Interviewer: The target is Ribonuclease P protein component 4: MRRNRGKKPEHQIRIAKERILILFDEAAKMVKEDSALANRYVALARKIGMRYNVRLPTNLKRKVCKYCKAFLQPGVTSSVRLKNGCVRVKCFNCNKMIFYPLRQRDK

The starting nanobody, numbered sequentially along its chain, is: EVKLVESGGGLVQPGGSLRLSCAASGSISSFFLIGWYRQTPGKQRDLVADIVPGFPPSYGDSVKGRFTISRDNTKNTVYLQMNSLKPEDTAVYYCYGLRIRYGSYWGQGTQVTVSS

Structure prediction before any mutation:
């Protein structure tokens, strides 16, 4: 009985991941018209992730400002520059800079 | 094709109540998220309430404790019970939903006017 617990958590996790992707897609469609609504969509996606213990993939995690939690879309709510092997993202909502390494830090 | 149709708006005195209905032409259970937004003259839409299965309903700060969202899957309808209405609740109320793989849906809106 308890060995079949993976089927229910796996099903719920799969649904949660799909819902998270949909919310980020809808945020991207909305952000030029209403950035506050786009921010609400990604906030809901983060709540879903916390409830079902689903980590956001790195590519989605980087679409949310780590300081103010705004949805980041290059050319709309953020700017993105590449310099010295580093991705530099400026959030237009809070004006803070976020830095990501361009290459993997494998050791 | 799924459509959302609002009803139940109208003119009401401060302190009064209204119940809005949002009927879906397809199965309401197919909505990942469904709820209500409102827009006052001047353009910004504000969250009123929404339902996401597996979570408590979410409410906008200005309506918490006064408004209640519910849904009835057998009637394919979402309700917004609005109590203790205030003039600042005057707005067009839109039913809104997201469906997995199909995107977002908006109703045409229903006017709520709270006259002082």
């Amino acid at each position: 009985m308890r060995r079949n617990r993976g089927k229910k958590p796996e099903h719920q996790i799969r649904i949660a991941k799909e819902r998270i992707l949909i919310l980020f897609d809808e945020a991207a469609k909305m952000v030029k018209e209403d950035s506050a609504l786009a921010n609400r969509y990604v906030a809901l996606a983060r709540k879903i992730g916390m409830r079902y213990n689903v980590r956001l993939p790195t590519n989605l995690k980087r679409k949310v400002c780590k300081y103010c939690k705004a949805f980041l879309q290059p050319g709309v709510t953020s700017s993105v520059r590449l310099k010295n092997g580093c991705v530099r993202v400026k959030c237009f909502n809070c004006n803070k800079m976020i830095f990501y390494p361009l290459r993997q830090r494998d050791k | 094709e799924v459509k959302l149709v609002e009803s139940g708006g109208g003119l009401v005195q401060p302190g009064g109540s209204l119940r809005l209905s949002c009927a879906a032409s397809g199965s309401i259970s197919s909505f990942f998220l469904i709820g209500w937004y409102r827009q006052t003259p001047g353009k910004q839409r504000d969250l009123v309430a929404d339902i996401v299965p597996g979570f408590p309903p979410s409410y906008g700060d200005s309506v918490k404790g006064r408004f209640t969202i519910s849904r009835d899957n057998t009637k394919n309808t979402v309700y917004l019970q609005m109590n203790s209405l205030k003039p600042e609740d005057t707005a067009v109320y839109y039913c809104y939903g997201l469906r997995i793989r199909y995107g977002s849906y908006w109703g045409q809106g229903t006017q709520v006017t709270v006259s002082s």

Designer: Every structure and binding effect we discuss is a computed prediction, with no measurement behind it.

Interviewer: The first step is Pro57Ile, in the binder's CDR2, where the proline has no steady contact with the target. Does it weaken binding?

Designer: No, predicted binding looks unaffected. Isoleucine finds no lasting partner either, which probably explains the indifference, although binder Phe32 picks up target Leu44. The starting design remains the parent sequence.

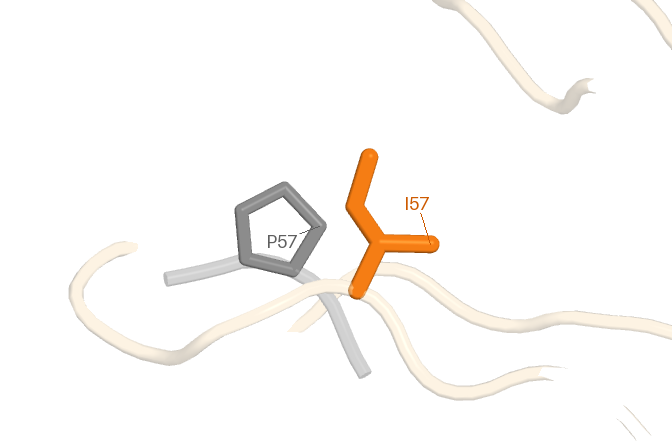
Pro57Ile, with the old side chain in gray and the new in orange; target residues, blue in these close-ups, are too distant to be drawn here. In every panel, a dashed line is a polar contact in that particular model; a bond that most other predictions lack is treated as absent in the text.

Interviewer: Binder Phe55, also in CDR2, rests against target Lys47, Ile48, Arg51 and Tyr52. If the parent sequence acquires Phe55Leu, which way does binding move?

Designer: Upward, the predictions say. Leucine keeps Lys47 and Arg51 but gives up Ile48 and Tyr52, while binder Leu33 gains target Leu44. A smaller hydrophobic group may suit the aliphatic stems of those basic residues and let the neighbouring loop settle. Leu55 is carried forward.

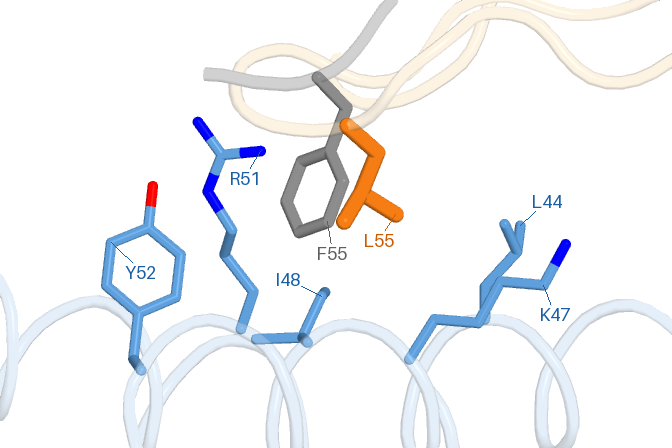
Phe55Leu, shown with target Leu44, Lys47, Ile48, Arg51 and Tyr52.

Interviewer: In CDR3, binder Leu98 lies against target Glu26 and Tyr41. Would the Leu98His variant outcompete the parent sequence?

Designer: Plausibly not; they look evenly matched in the predictions. Histidine keeps both contacts and adds a hydrogen bond to Tyr41. Binder Leu33 also reaches Tyr41, and the backbones of binder Pro53 and Gly54 bond to target Arg19 and Tyr52, respectively, but binder Phe32 loses target Ile48. The cost of shielding a polar ring from water may cancel the gains. Leu98 stays.

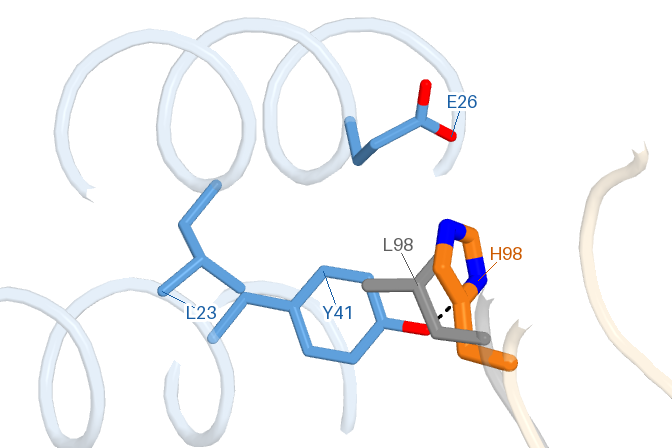
Leu98His, shown with target Leu23, Glu26 and Tyr41.

Interviewer: The backbone of binder Gly54, in CDR2, hydrogen-bonds to target Arg51. Is Gly54Glu a favourable change?

Designer: It is predicted to be neutral. Glutamate only grazes target Arg19, Arg51 and Tyr52, and binder Leu55 loses target Lys47. An acid near arginines sounds attractive, but no salt bridge forms, and loose electrostatic attraction may merely offset what is lost. Gly54 stays.

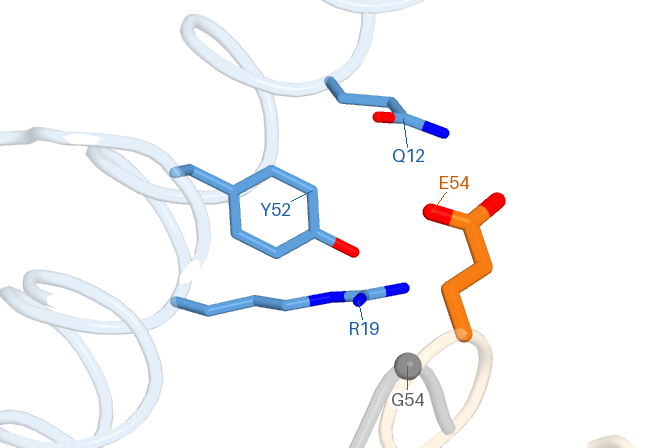
Gly54Glu, shown with target Gln12, Arg19 and Tyr52.

Interviewer: Binder Asp50, in CDR2, forms a salt bridge with target Arg40. Would Asp50Gln be expected to raise or lower binding?

Designer: Lower it, most likely. The variant cannot be placed reliably on the target, so its contacts are unknown. Glutamine is longer and uncharged, and losing the charge pairing with Arg40 is the probable cause. Asp50 is kept.

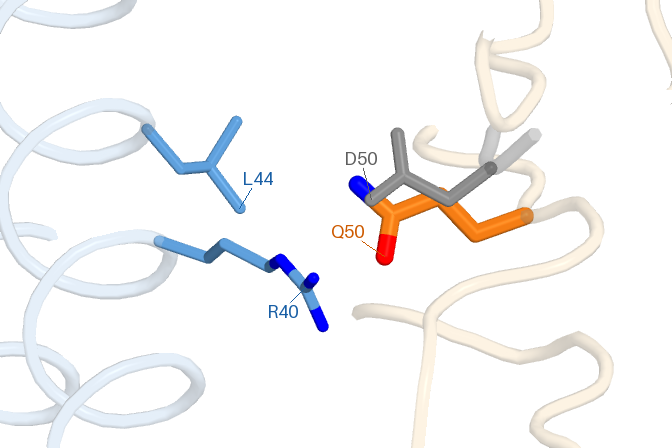
Asp50Gln, shown with target Arg40 and Leu44.

Interviewer: In CDR1, binder Phe32 sits against target Arg19, Leu23 and Ile48. What verdict would you give Phe32Asn?

Designer: Strongly unfavourable; predicted binding falls a long way, and no trustworthy docked arrangement emerges. Leucine, isoleucine and the stem of an arginine offer a greasy surface that an aromatic ring can cover. A small polar amide presumably cannot do that job. Phe32 remains.

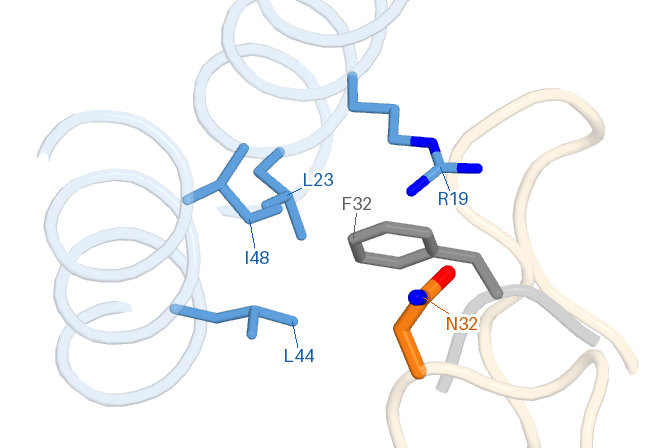
Phe32Asn, shown with target Arg19, Leu23, Leu44 and Ile48.

Interviewer: Binder Ser104, in CDR3, only brushes target Met30 and Tyr41. Does Ser104Thr weaken binding?

Designer: No, it strengthens predicted binding. Threonine hydrogen-bonds to target Tyr41, and binder Leu33 gains contact with the same tyrosine, while binder Tyr96 gives up both its hydrogen bond and its packing there. Threonine's extra methyl group may hold the hydroxyl in a more useful orientation. Thr104 joins the parent sequence.

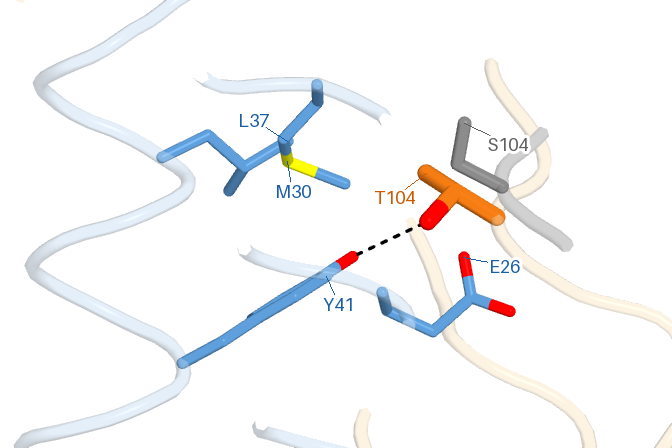
Ser104Thr, shown with target Glu26, Met30, Leu37 and Tyr41.

Interviewer: Binder Leu98 now touches target Leu23 and Glu26. With Leu98Ile, which direction would binding move?

Designer: Downward, by the predictions. Isoleucine meets target Tyr41 instead. Binder Phe32 trades target Ile48 for Ile22, and binder Thr104 gains hydrogen bonds to target Glu26, but binder Leu33 and Val52 lose target Tyr41 and Leu44, respectively. Branching next to the backbone, which neither leucine nor histidine has, may shift the fit across the interface. Leu98 stays.

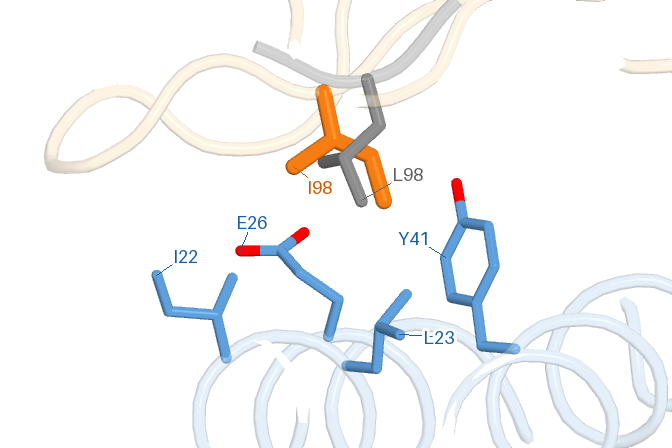
Leu98Ile, shown with target Ile22, Leu23, Glu26 and Tyr41.

Interviewer: Binder Pro53, in CDR2, has no consistent partner on the target. Would Pro53Thr outcompete the parent sequence?

Designer: Yes, the modelling suggests it would. The backbone of Thr53 hydrogen-bonds to target Arg19. Binder Val52 gains target Ile48, binder Phe32 moves from Ile48 to Ile22, and binder Thr104 bonds to target Glu26, although binder Gly54 loses its bond to target Arg51. Since the new bond comes from the backbone, freeing the loop from proline's ring may matter more than threonine's hydroxyl. Thr53 is adopted.

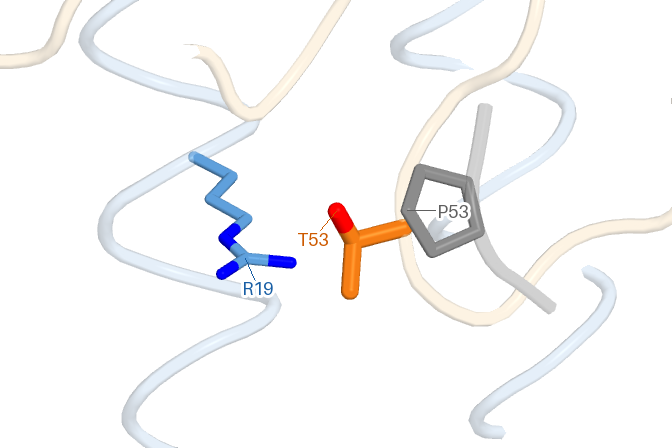
Pro53Thr, shown with target Arg19.

Interviewer: Binder Asp50 still pairs with target Arg40. Could you say whether Asp50Trp is favourable?

Designer: No, it is predicted to be very unfavourable, and the binder's position becomes uncertain. Tryptophan can stack against arginine, but here it removes the negative charge and adds considerable bulk, probably a poor exchange for a salt bridge. Asp50 stays.

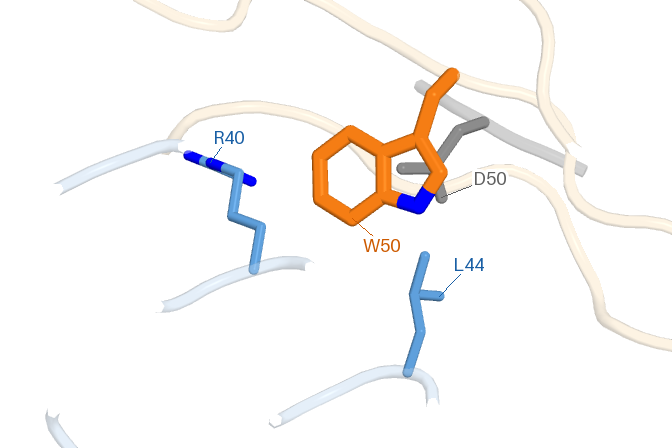
Asp50Trp, shown with target Arg40 and Leu44.

Interviewer: Asp50Asn puts an amide of nearly the same size at that salt bridge with target Arg40. Would it raise or lower binding?

Designer: Lower it sharply, according to the predictions, again without a dependable structure for the complex. Because asparagine preserves the shape, this points to the charge itself as the feature that matters. The parent sequence keeps its aspartate.

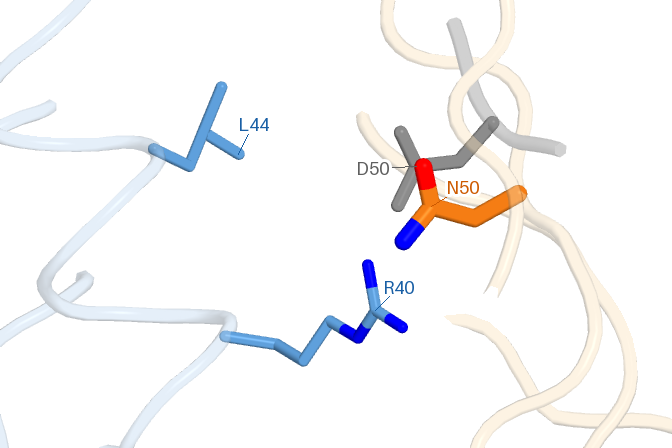
Asp50Asn, shown with target Arg40 and Leu44.

Interviewer: Binder Ile100, in CDR3, leans on target Ile22. What is your verdict on Ile100Asn?

Designer: Favourable; predicted binding goes up. Asparagine hardly reaches Ile22 and gains no new partner, so the contacts don't explain the result. Perhaps this position is exposed enough to prefer a polar residue, or asparagine suits the loop's turn. Asn100 is carried forward.

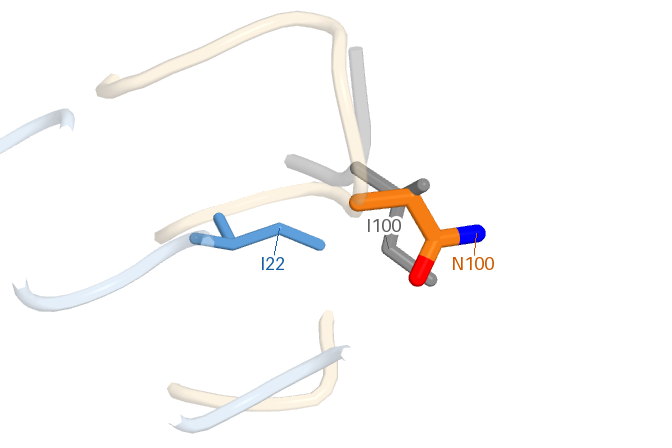
Ile100Asn, shown with target Ile22.

Interviewer: Binder Leu98 at this point nestles among target Ile22, Leu23, Glu26 and Tyr41. Does Leu98Trp weaken binding?

Designer: Yes, predicted binding drops steeply, and the model cannot settle on how the two proteins meet. The site accepts histidine but disfavours isoleucine, so it seems particular about shape, and tryptophan's double ring is probably too large. Leu98 remains.

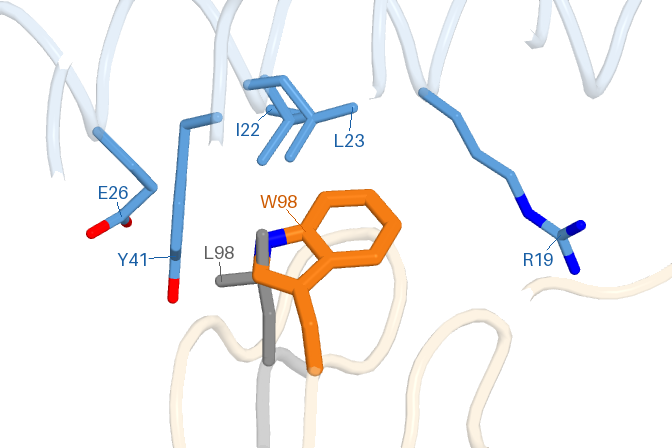
Leu98Trp, shown with target Arg19, Ile22, Leu23, Glu26 and Tyr41.

Interviewer: Binder Tyr96, in CDR3, now makes only glancing contact with target Leu37, Arg40 and Tyr41. If the parent sequence acquires Tyr96Phe, where does binding go?

Designer: Down, in the predictions. Phenylalanine just skims Tyr41. The backbone of binder Thr104 gains a bond to target Glu26, while binder Leu55 loses target Ile48. The missing hydroxyl may help position this part of the binder, but with no steady hydrogen bond from it in the parent sequence, the contacts offer little explanation. Tyr96 is kept.

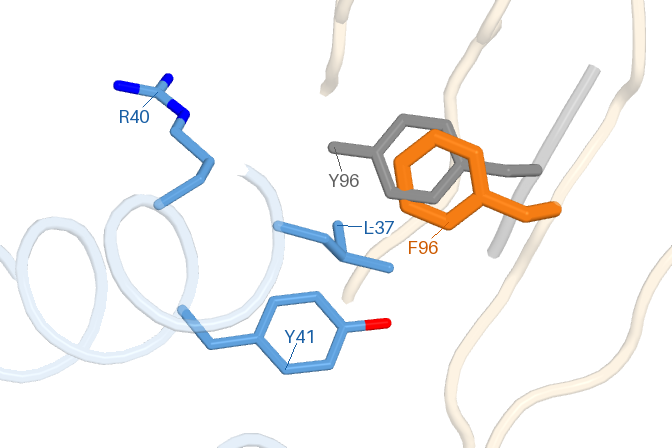
Tyr96Phe, shown with target Leu37, Arg40 and Tyr41.

Interviewer: Asp50Trp comes up again, now alongside Asn100, with binder Asp50 still bridged to target Arg40. Would this variant outcompete the parent sequence?

Designer: No, it is predicted to lose by a wide margin. This time the tryptophan can be placed, lying against target Arg40 and Tyr41. The salt bridge is gone, however, and binder Leu33, Val52 and Leu55 lose target Tyr41, Ile48 and Lys47, respectively. The ring seems to displace its neighbours without making up for the charge. Asp50 stays.

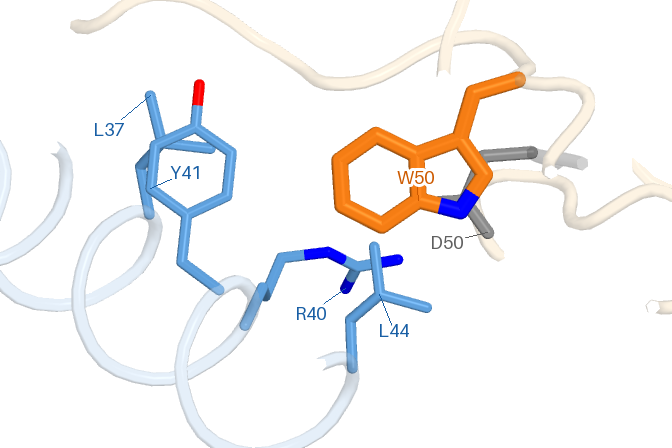
Asp50Trp, shown with target Leu37, Arg40, Tyr41 and Leu44.

Interviewer: Binder Leu33, in CDR1, contacts target Tyr41 and Leu44. Is Leu33Val a favourable change?

Designer: Yes, it is predicted to be favourable. Valine keeps Leu44 and releases Tyr41. The backbone of binder Thr104 gains a hydrogen bond to target Glu26, and binder Leu98 loses target Ile22. A shorter side chain may ease crowding around Tyr41 while still covering the hydrophobic leucine. Val33 enters the parent sequence.

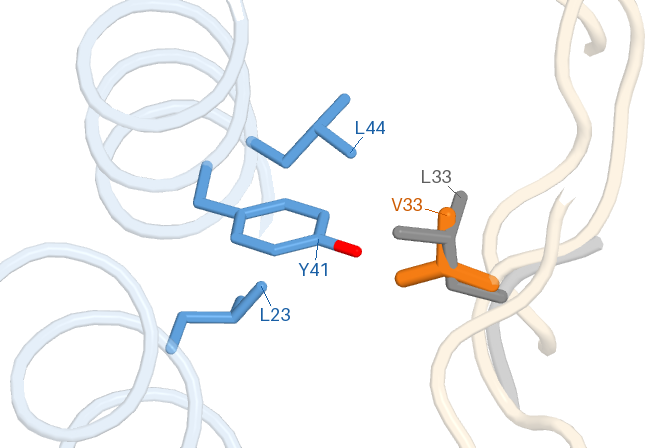
Leu33Val, shown with target Leu23, Tyr41 and Leu44.

Interviewer: Which design comes out best overall?

Designer: The one carrying Leu33Val/Pro53Thr/Phe55Leu/Ile100Asn/Ser104Thr. It is predicted to bind far better than the starting design, and its interface is modelled with confidence. Its sequence is: EVKLVESGGGLVQPGGSLRLSCAASGSISSFFVIGWYRQTPGKQRDLVADIVTGLPPSYGDSVKGRFTISRDNTKNTVYLQMNSLKPEDTAVYYCYGLRNRYGTYWGQGTQVTVSS

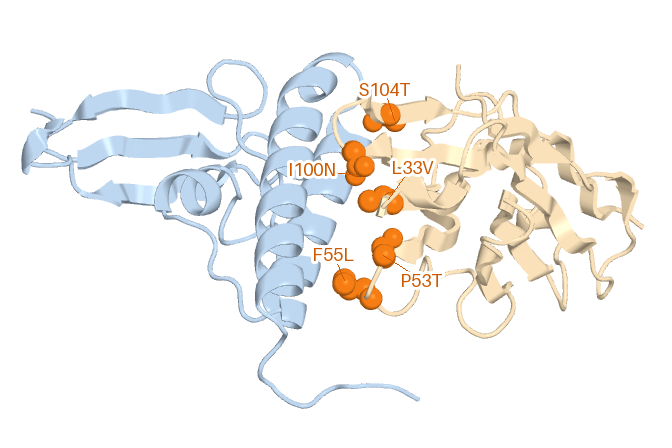
The whole final complex, with the target in pale blue, the binder in pale orange and the side chains that differ from the start as orange spheres.

Interviewer: What does this target want from a binder?

Designer: The predictions favour hydrophobic cover for its helical face, combined with well-placed polar partners. Binder position 50 needs aspartate's negative charge opposite target Arg40. Position 32 suits an aromatic ring over target Arg19, Ile22 and Leu23. Position 98 suits leucine against target Leu23, Glu26 and Tyr41, with histidine tolerated.

Around those anchors, modest size is favoured: valine at binder 33 against target Leu44, and leucine at 55 against target Lys47, Ile48 and Arg51. Threonine at binder 104 supplies hydrogen bonds to target Glu26 and Tyr41. The predictions also prefer threonine to proline at binder 53, asparagine to isoleucine at 100, and tyrosine to phenylalanine at 96.

Other contacts appear in the final model but are untested by any change. Binder Tyr37 and Trp106 meet target Leu37, binder Arg45 pairs with target Asp34, and binder Val52 covers target Leu44 and Ile48. Binder Leu47 rests on target Arg40, and binder Ser58 bonds to target Arg40 and Lys47.

The predictions argue against neutralising binder Asp50, putting a small polar residue at 32, or placing tryptophan or isoleucine at 98. They also caution against adding bulk just to gain contact, since several favoured changes make a side chain smaller.